# Reviewing nanobody swaps against FliW

A tyrosine in a short stretch of helix lay among the residues that this nanobody covered on FliW, a flagellar assembly protein from Micrococcales. The site also included an acidic loop, several strand residues and the protein's C-terminal tail. All structures and binding outcomes described here came from computation, and none from experiment.

Target sequence: MTGLVTFIAPPPGLSPLTEFGLEPVEEADGLYSLRSLDAPDIRLFVIDAPVYLPDYNPEVSAQQLESIGASGSDDVRVLVVTTIGDDGPSANLMAPILMHATSGEATQLILGDEWPLRMPLGA

Starting nanobody: EVQLVESGGGVVQPGGSLRLSCAASGFTLKKSPLYWYRQAAGIERELIASIILPIFENYVDSVKGRFTISRDNSENTMYLQMNSLRAEDTGLYYCAAVKVVELLLTRKKRYDYWGQGTLVTVSS

A model of the two together, with the target as the first chain:
């Protein structure tokens, strides 16, 4: 299933890109590619946090929810950027993506230092 | 109805080997995050091996190099090959798998399914 994701501001390091396609990776439930529409060579991998990070529940302010048109946490999906390197997959818990579940409007948050930039997934 | 059924446990001497199987029904393991846990007496269940995203294998340090997790999609079964067994490997071994369900508004929900456990005893 393909969806449009529109960031209210470019994600860090990806200026000026704001429009992305979200496509499931068929071989793994809860894994997606996030590909720029304007620069298709730019592609990230993201996971649905509830599938791979069931204990990940960062606080999100009402202002952050309102910035993407959401009124509560039930209106949003939490997506986390995942990198697969030589040492295996890791997730960026410091910078989750909040996406409005129906409109596709999104923002990438920057949380505090208590959240790791590279959390190993798996064991 | 989803079921995971472990088999292959038993009594083995230190240094020996066992192969555990976990057969799934009502659910296809192919896309699922897959896990093996073990529980020794008086201790909380601990994760020891996993396959995630979609083929990456992870192991805790205490079993690295001795245990291998694998999946056979044609049999809808996952395995744990246990070599060089030690007394501290004694315990109940459980397989687990994640089923992902799409809720309204495209949100995802995970359901964790567990087998009943198979006992491994390593004793001289």
């Amino acid at each position: 299933m393909t969806g449009l994701v529109t960031f209210i501001a470019p994600p860090p390091g990806l200026s000026p890109l704001t429009e992305f396609g979200l496509e499931p990776v068929e071989e793994a439930d809860g894994l997606y590619s996030l590909r720029s529409l304007d620069a298709p060579d730019i592609r990230l991998f993201v996971i649905d946090a509830p599938v791979y990070l069931p204990d990940y529940n960062p606080e999100v302010s009402a202002q952050q929810l309102e910035s993407i048109g959401a009124s509560g946490s039930d209106d949003v999906r939490v997506l986390v950027v995942t990198t697969i390197g030589d040492d295996g997959p890791s997730a960026n818990l410091m910078a989750p993506i909040l996406m409005h579940a129906t409109s596709g409007e999104a923002t990438q948050l920057i949380l505090g230092d208590e959240w790791p930039l590279r959390m190993p997934l798996g064991a | 109805e989803v079921q995971l059924v472990e088999s292959g446990g038993g009594v083995v001497q230190p240094g020996g080997s066992l192969r555990l199987s976990c057969a799934a029904s009502g659910f296809t393991l192919k896309k699922s995050p897959l896990y093996w846990y073990r529980q020794a007496a008086g201790i909380e269940r601990e994760l020891i091996a996993s396959i995630i995203l979609p083929i990456f294998e992870n192991y805790v340090d205490s079993v690295k190099g001795r245990f291998t997790i694998s999946r056979d999609n044609s049999e809808n079964t996952m395995y744990l090959q246990m070599n060089s067994l030690r007394a501290e490997d004694t315990g109940l071994y459980y397989c687990a798998a994640v089923k992902v369900v799409e809720l309204l508004l495209t949100r995802k929900k995970r359901y964790d399914y567990w087998g009943q456990g198979t006992l491994v005893t390593v004793s001289s």

Positions are numbered sequentially along each chain, without an antibody numbering scheme. In the starting model, the tyrosine, target Y52, touched binder P33 in CDR1 and L53 in CDR2. CDR1 also lay along the acidic loop, target E26 to D29, while CDR2 reached the tail, L121 to A123. CDR3 contacted the helix at target V51 and a polar patch around D48 and D74.

## K to Y at position 31 and E to V at position 102

The models suggested that this variant should bind far less tightly than the starting design. Binder K31 had rested along the acidic loop, forming a salt bridge with target E26 and a hydrogen bond to its backbone. Binder E102, in CDR3, had made no consistent contact. The variant could not be placed reliably on FliW. Losing a positive charge beside the loop was a plausible cause, although the swaps were not tested separately.

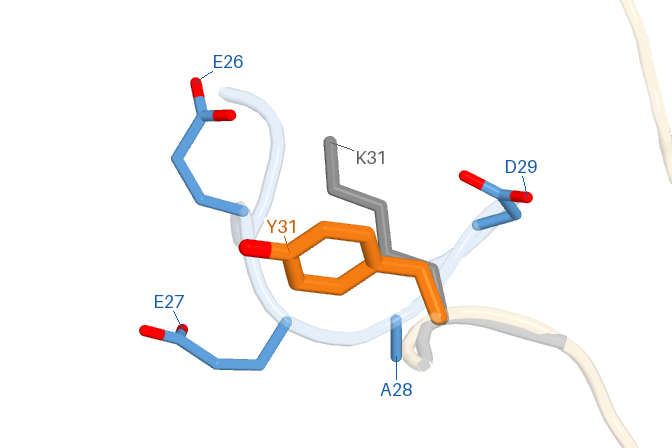
K to Y at position 31 is overlaid on the earlier pose, with the old side chain gray, the new one orange and target E26 to D29 blue. Only one of the repeated predictions is pictured each time, with dashes for its possible hydrogen bonds; only those that persist from model to model count as bonds in the text.

## R to N at position 110

This variant bound much worse than the start, going by the prediction. Binder R110, in CDR3, had lain against target P50, V51 and P54 and hydrogen-bonded to the V51 backbone. With asparagine, no dependable binding arrangement emerged. Asparagine can donate a hydrogen bond, but it was probably too short to cover the same surface.

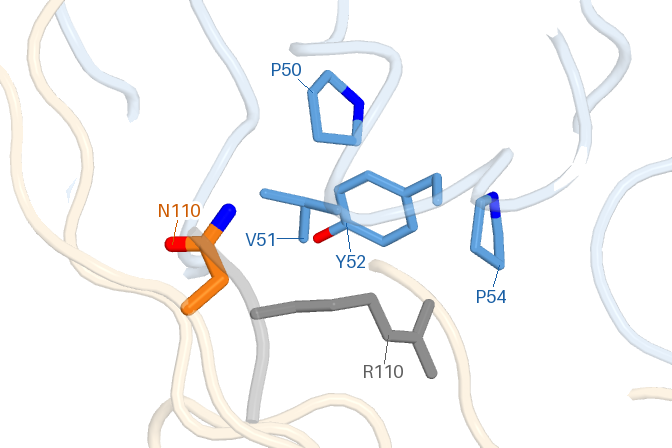
R to N at position 110 is overlaid on the earlier pose beside target P50, V51, Y52 and P54.

## R to L at position 107

This swap was expected to weaken binding severely. Binder R107, in CDR3, had touched target D74 and hydrogen-bonded to its backbone, whereas the leucine variant had no convincing placement. A leucine side chain offers neither a hydrogen bond nor a positive charge, which likely made it a poor neighbour for an aspartate.

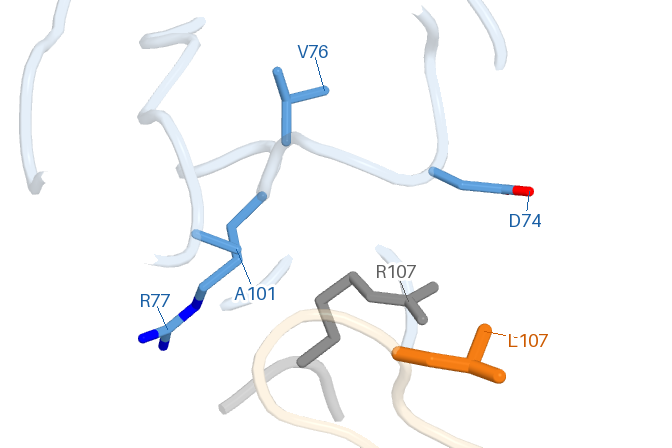
R to L at position 107 is superimposed on the earlier pose near target D74, V76, R77 and A101.

## R to L at position 110

By the models' account, this variant probably bound far less strongly than the start. Its position on FliW was uncertain. Leucine might seem suited to the target prolines and valine that R110 had touched, but its side chain cannot bond to the V51 backbone. Together with the asparagine result, this suggested that the position needed both reach and a polar tip.

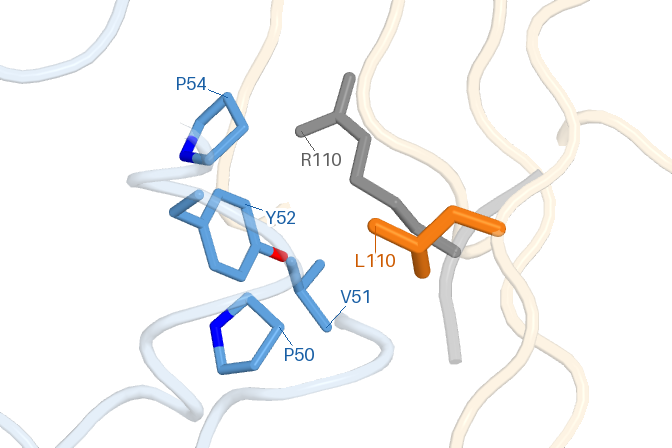
R to L at position 110 appears with target P50, V51, Y52 and P54.

## K to N at position 31

Judged against the start, the computed effect on binding was a reduction. Asparagine could not preserve the lysine's salt bridge with target E26, and the modelled complex was too uncertain to show replacement contacts. This single swap isolated position 31 and suggested that a short, neutral amide could not stand in for a long, charged side chain.

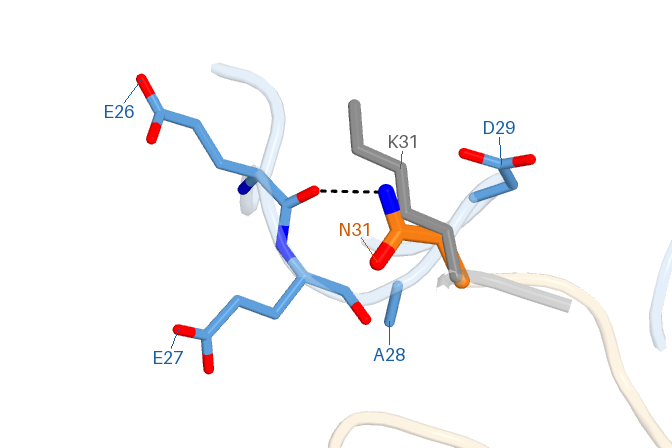
K to N at position 31 is shown beside target E26, E27, A28 and D29.

## P to G at position 33

The prediction was that this variant should bind much less tightly than the start. Binder P33 had sat against target Y52, and with glycine the nanobody found no well-defined position. Proline provides a small nonpolar surface for an aromatic ring and also restrains the backbone. Glycine does neither, so either loss could have mattered.

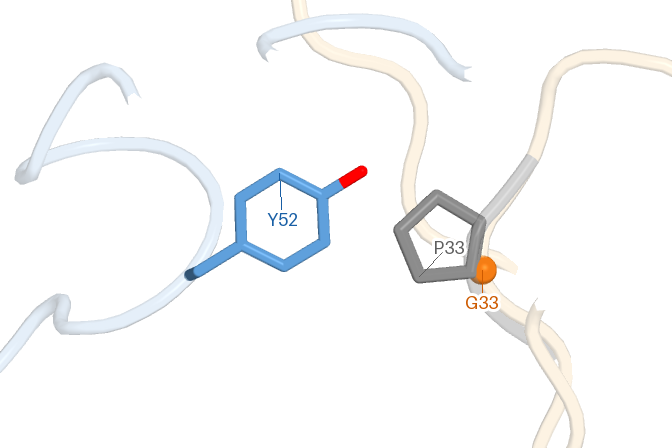
P to G at position 33 is overlaid on the earlier pose next to target Y52.

## L to A at position 53

This variant bound far worse than the start, as far as computation could tell. Binder L53 had nestled among target L31, Y52 and P89, a largely hydrophobic cluster. The alanine variant gave no trustworthy complex. A methyl group was presumably too small to fill the space the leucine had occupied.

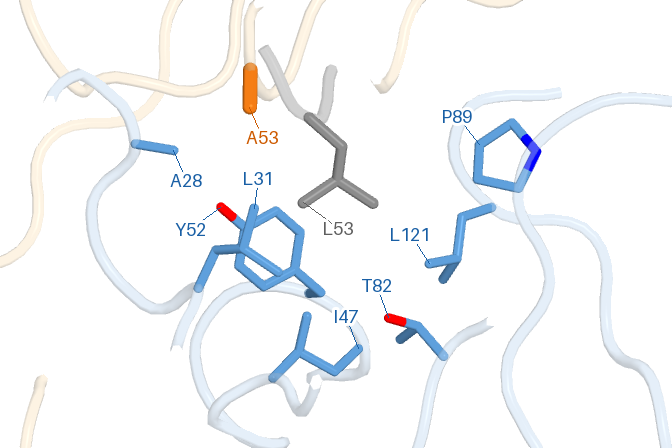
L to A at position 53 appears among target residues including L31, I47, Y52 and P89.

## P to V at position 33

Valine here was expected to weaken binding sharply. The model could not establish whether it replaced the proline's contact with target Y52. Since valine is nonpolar and similar in size, the result hinted that proline's ring shape or backbone restraint mattered beyond its bulk. The starting nanobody remained the best design so far.

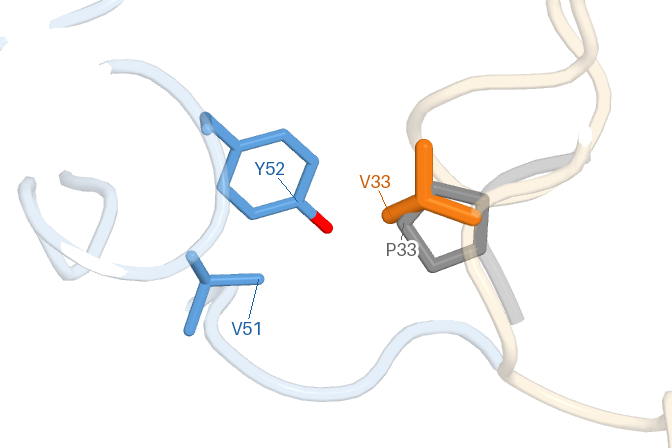
P to V at position 33 is shown with target V51 and Y52.

## T to S at position 106 and K to L at position 108

According to the models, this variant probably bound more strongly than the start, and both CDR3 swaps were carried forward. Binder K108 had hydrogen-bonded to target Y32 and touched D48, but it had also sat near the positive charge of target R77. L108 gave up that bond and rested against D48 and V51, plausibly relieving repulsion while adding nonpolar contact.

Binder T106 had hydrogen-bonded to the target A101 backbone, whereas S106 used its own backbone to bond with R77. Elsewhere, binder I52, N58 and R110 lost contact with target P89, A123 and P50, respectively. Neither swap could be credited alone.

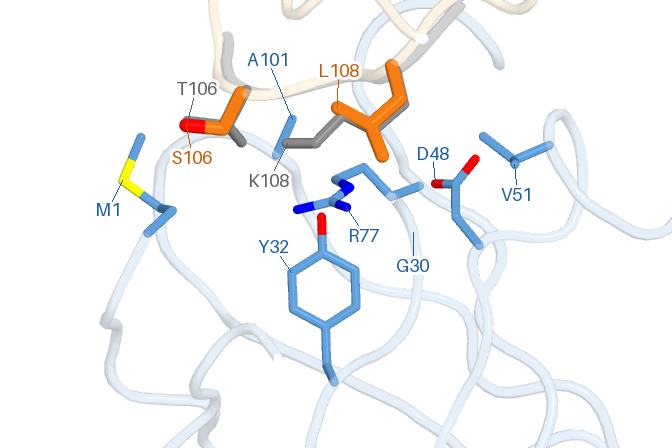
K to L at position 108 and T to S at position 106 appear with target Y32, D48, V51, R77 and A101.

## P to A at position 33 and L to D at position 108

Against the best design so far, the predicted effect was a large reduction in binding. The swaps removed the proline beside target Y52 and the leucine beside D48 and V51, and no reliable fit remained. Aspartate may have been repelled by target D48. However, the other replacements for P33 had fared very badly on their own, so alanine could also have explained the drop.

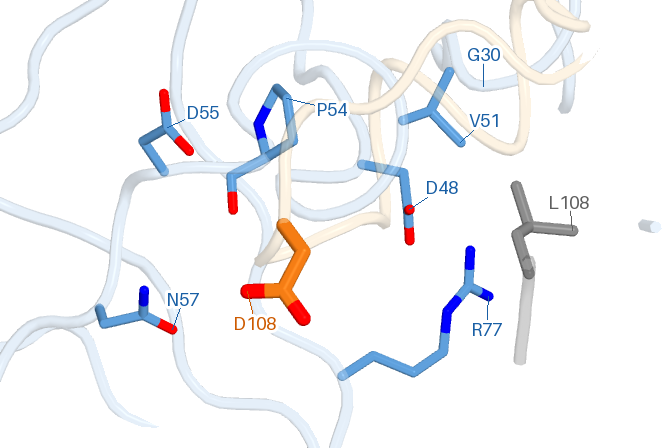
L to D at position 108 is superimposed on the earlier pose near target residues including D48, V51 and R77.

## L to S at position 105

This swap was expected to improve binding and was kept. In the best design so far, L105 in CDR3 had only grazed target A101 and T102. Serine brushed those residues and D74, while binder R107 gained contact with target V76. A small polar residue may have suited this loosely packed spot and let the loop settle, although its own contacts explained little.

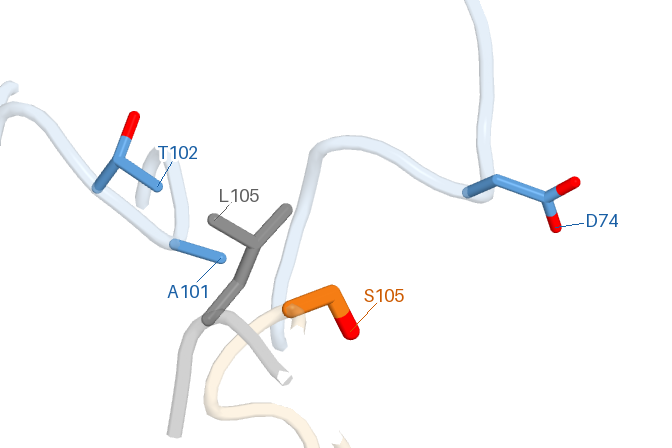
L to S at position 105 is shown near target D74, A101 and T102.

## P to M at position 54

This variant bound about as well as the best design so far, on the computed evidence, and it was not adopted. Binder P54, in CDR2, had touched target E27 and A28, while methionine touched only E27. The longer hydrophobic side chain apparently had little to gain beside the acidic loop.

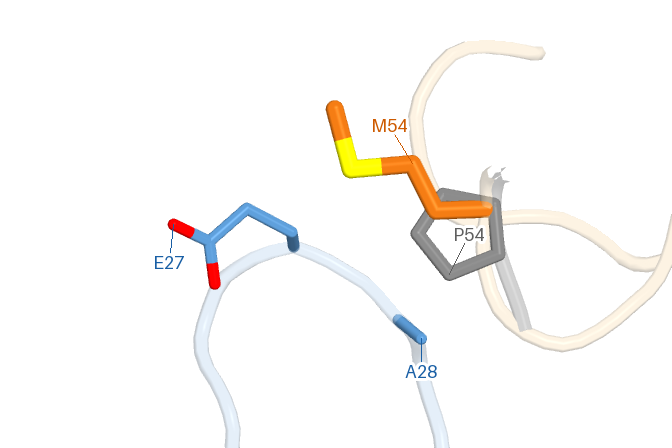
P to M at position 54 appears beside target E27 and A28.

## N to Y at position 58

As modelled, this variant probably bound more strongly, and it became the best design so far. Binder N58, in CDR2, had hydrogen-bonded to the target L121 backbone and touched G122. Tyrosine lost that bond but lay against both G122 and A123. Its broad ring may have covered these small tail residues well enough to outweigh the loss.

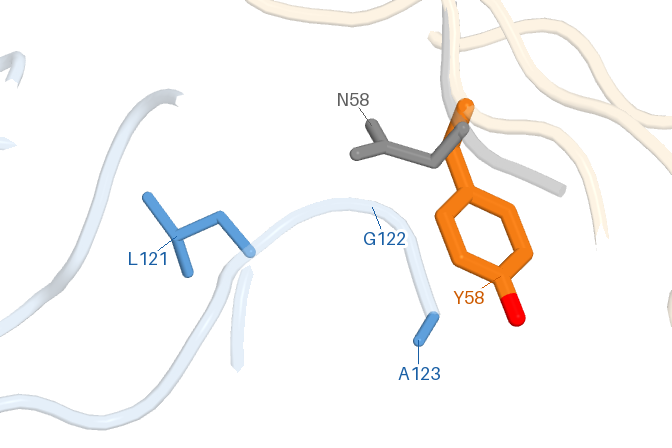
N to Y at position 58 is shown with target L121, G122 and A123.

## P to G at position 54 and S to N at position 105

The models indicated that this variant should bind more tightly than the best design so far, and both swaps were retained. Binder G54 only skimmed target E27 and A28, where proline had sat more closely. S105 had been in marginal contact with target A101 and T102, whereas N105 hydrogen-bonded to the D74 backbone. That bond offered a plausible explanation, but added flexibility in CDR2 could also have contributed.

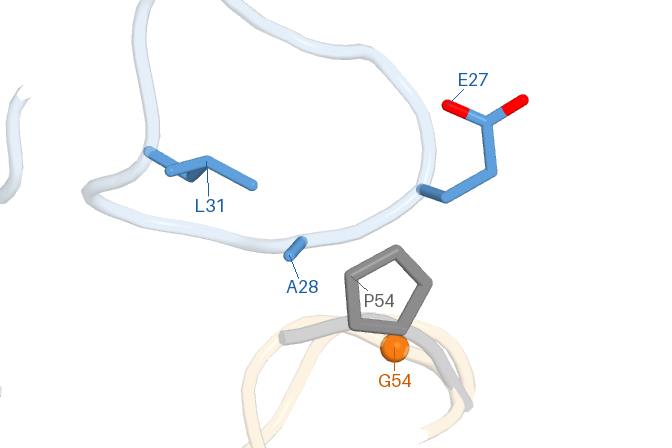
P to G at position 54 appears near target E27, A28 and L31.

## Y to F at position 58 and R to W at position 110

This variant bound far worse than the best design so far, in the prediction, and neither swap was kept. Binder Y58 had covered target G122 and A123, while R110 had touched V51 and P54 and bonded to the V51 backbone. The variant could not be positioned with confidence. Earlier results at position 110 made tryptophan the likelier cause, but removal of the tyrosine hydroxyl was never tested alone.

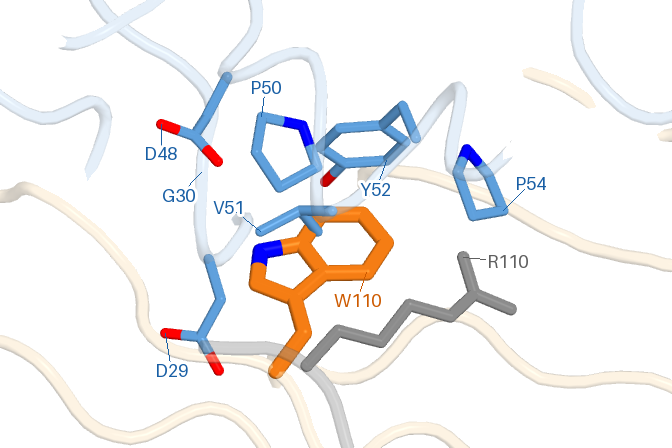
R to W at position 110 is overlaid on the earlier pose among target residues including P50, V51, Y52 and P54.

## The resulting design and what FliW favored

The best design overall combined P to G at position 54, N to Y at position 58, L to N at position 105 (by way of serine), T to S at position 106 and K to L at position 108. It was predicted to bind far better than the start, with a confidently modelled interface.

Final nanobody: EVQLVESGGGVVQPGGSLRLSCAASGFTLKKSPLYWYRQAAGIERELIASIILGIFEYYVDSVKGRFTISRDNSENTMYLQMNSLRAEDTGLYYCAAVKVVELLNSRLKRYDYWGQGTLVTVSS

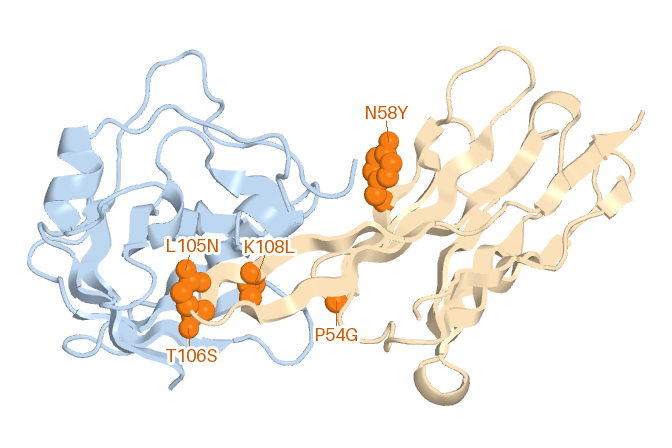
The whole final complex shows FliW in pale blue and the nanobody in pale orange, with side chains that differ from the start as orange spheres.

The predictions favored keeping long, positively charged side chains at binder K31, facing target E26, at R107, facing D74 and V76, and at R110, reaching the V51 backbone. Around target Y52, they favored the rigid ring of binder P33 and the hydrophobic bulk of L53. Every replacement tried at these positions lowered predicted binding, so neutral substitutes for the charged residues, loss of the proline and shrinking of the leucine were the changes to avoid.

Elsewhere, the predictions favored tyrosine at binder position 58 against the target's tail and a small polar residue at 105 near target D74. Leucine at 108 with serine at 106 was favored as a pair, and the evidence against a charge at 108, near target D48 and R77, was only suggestive. Position 54 appeared tolerant, accepting proline, methionine or, alongside N105, glycine.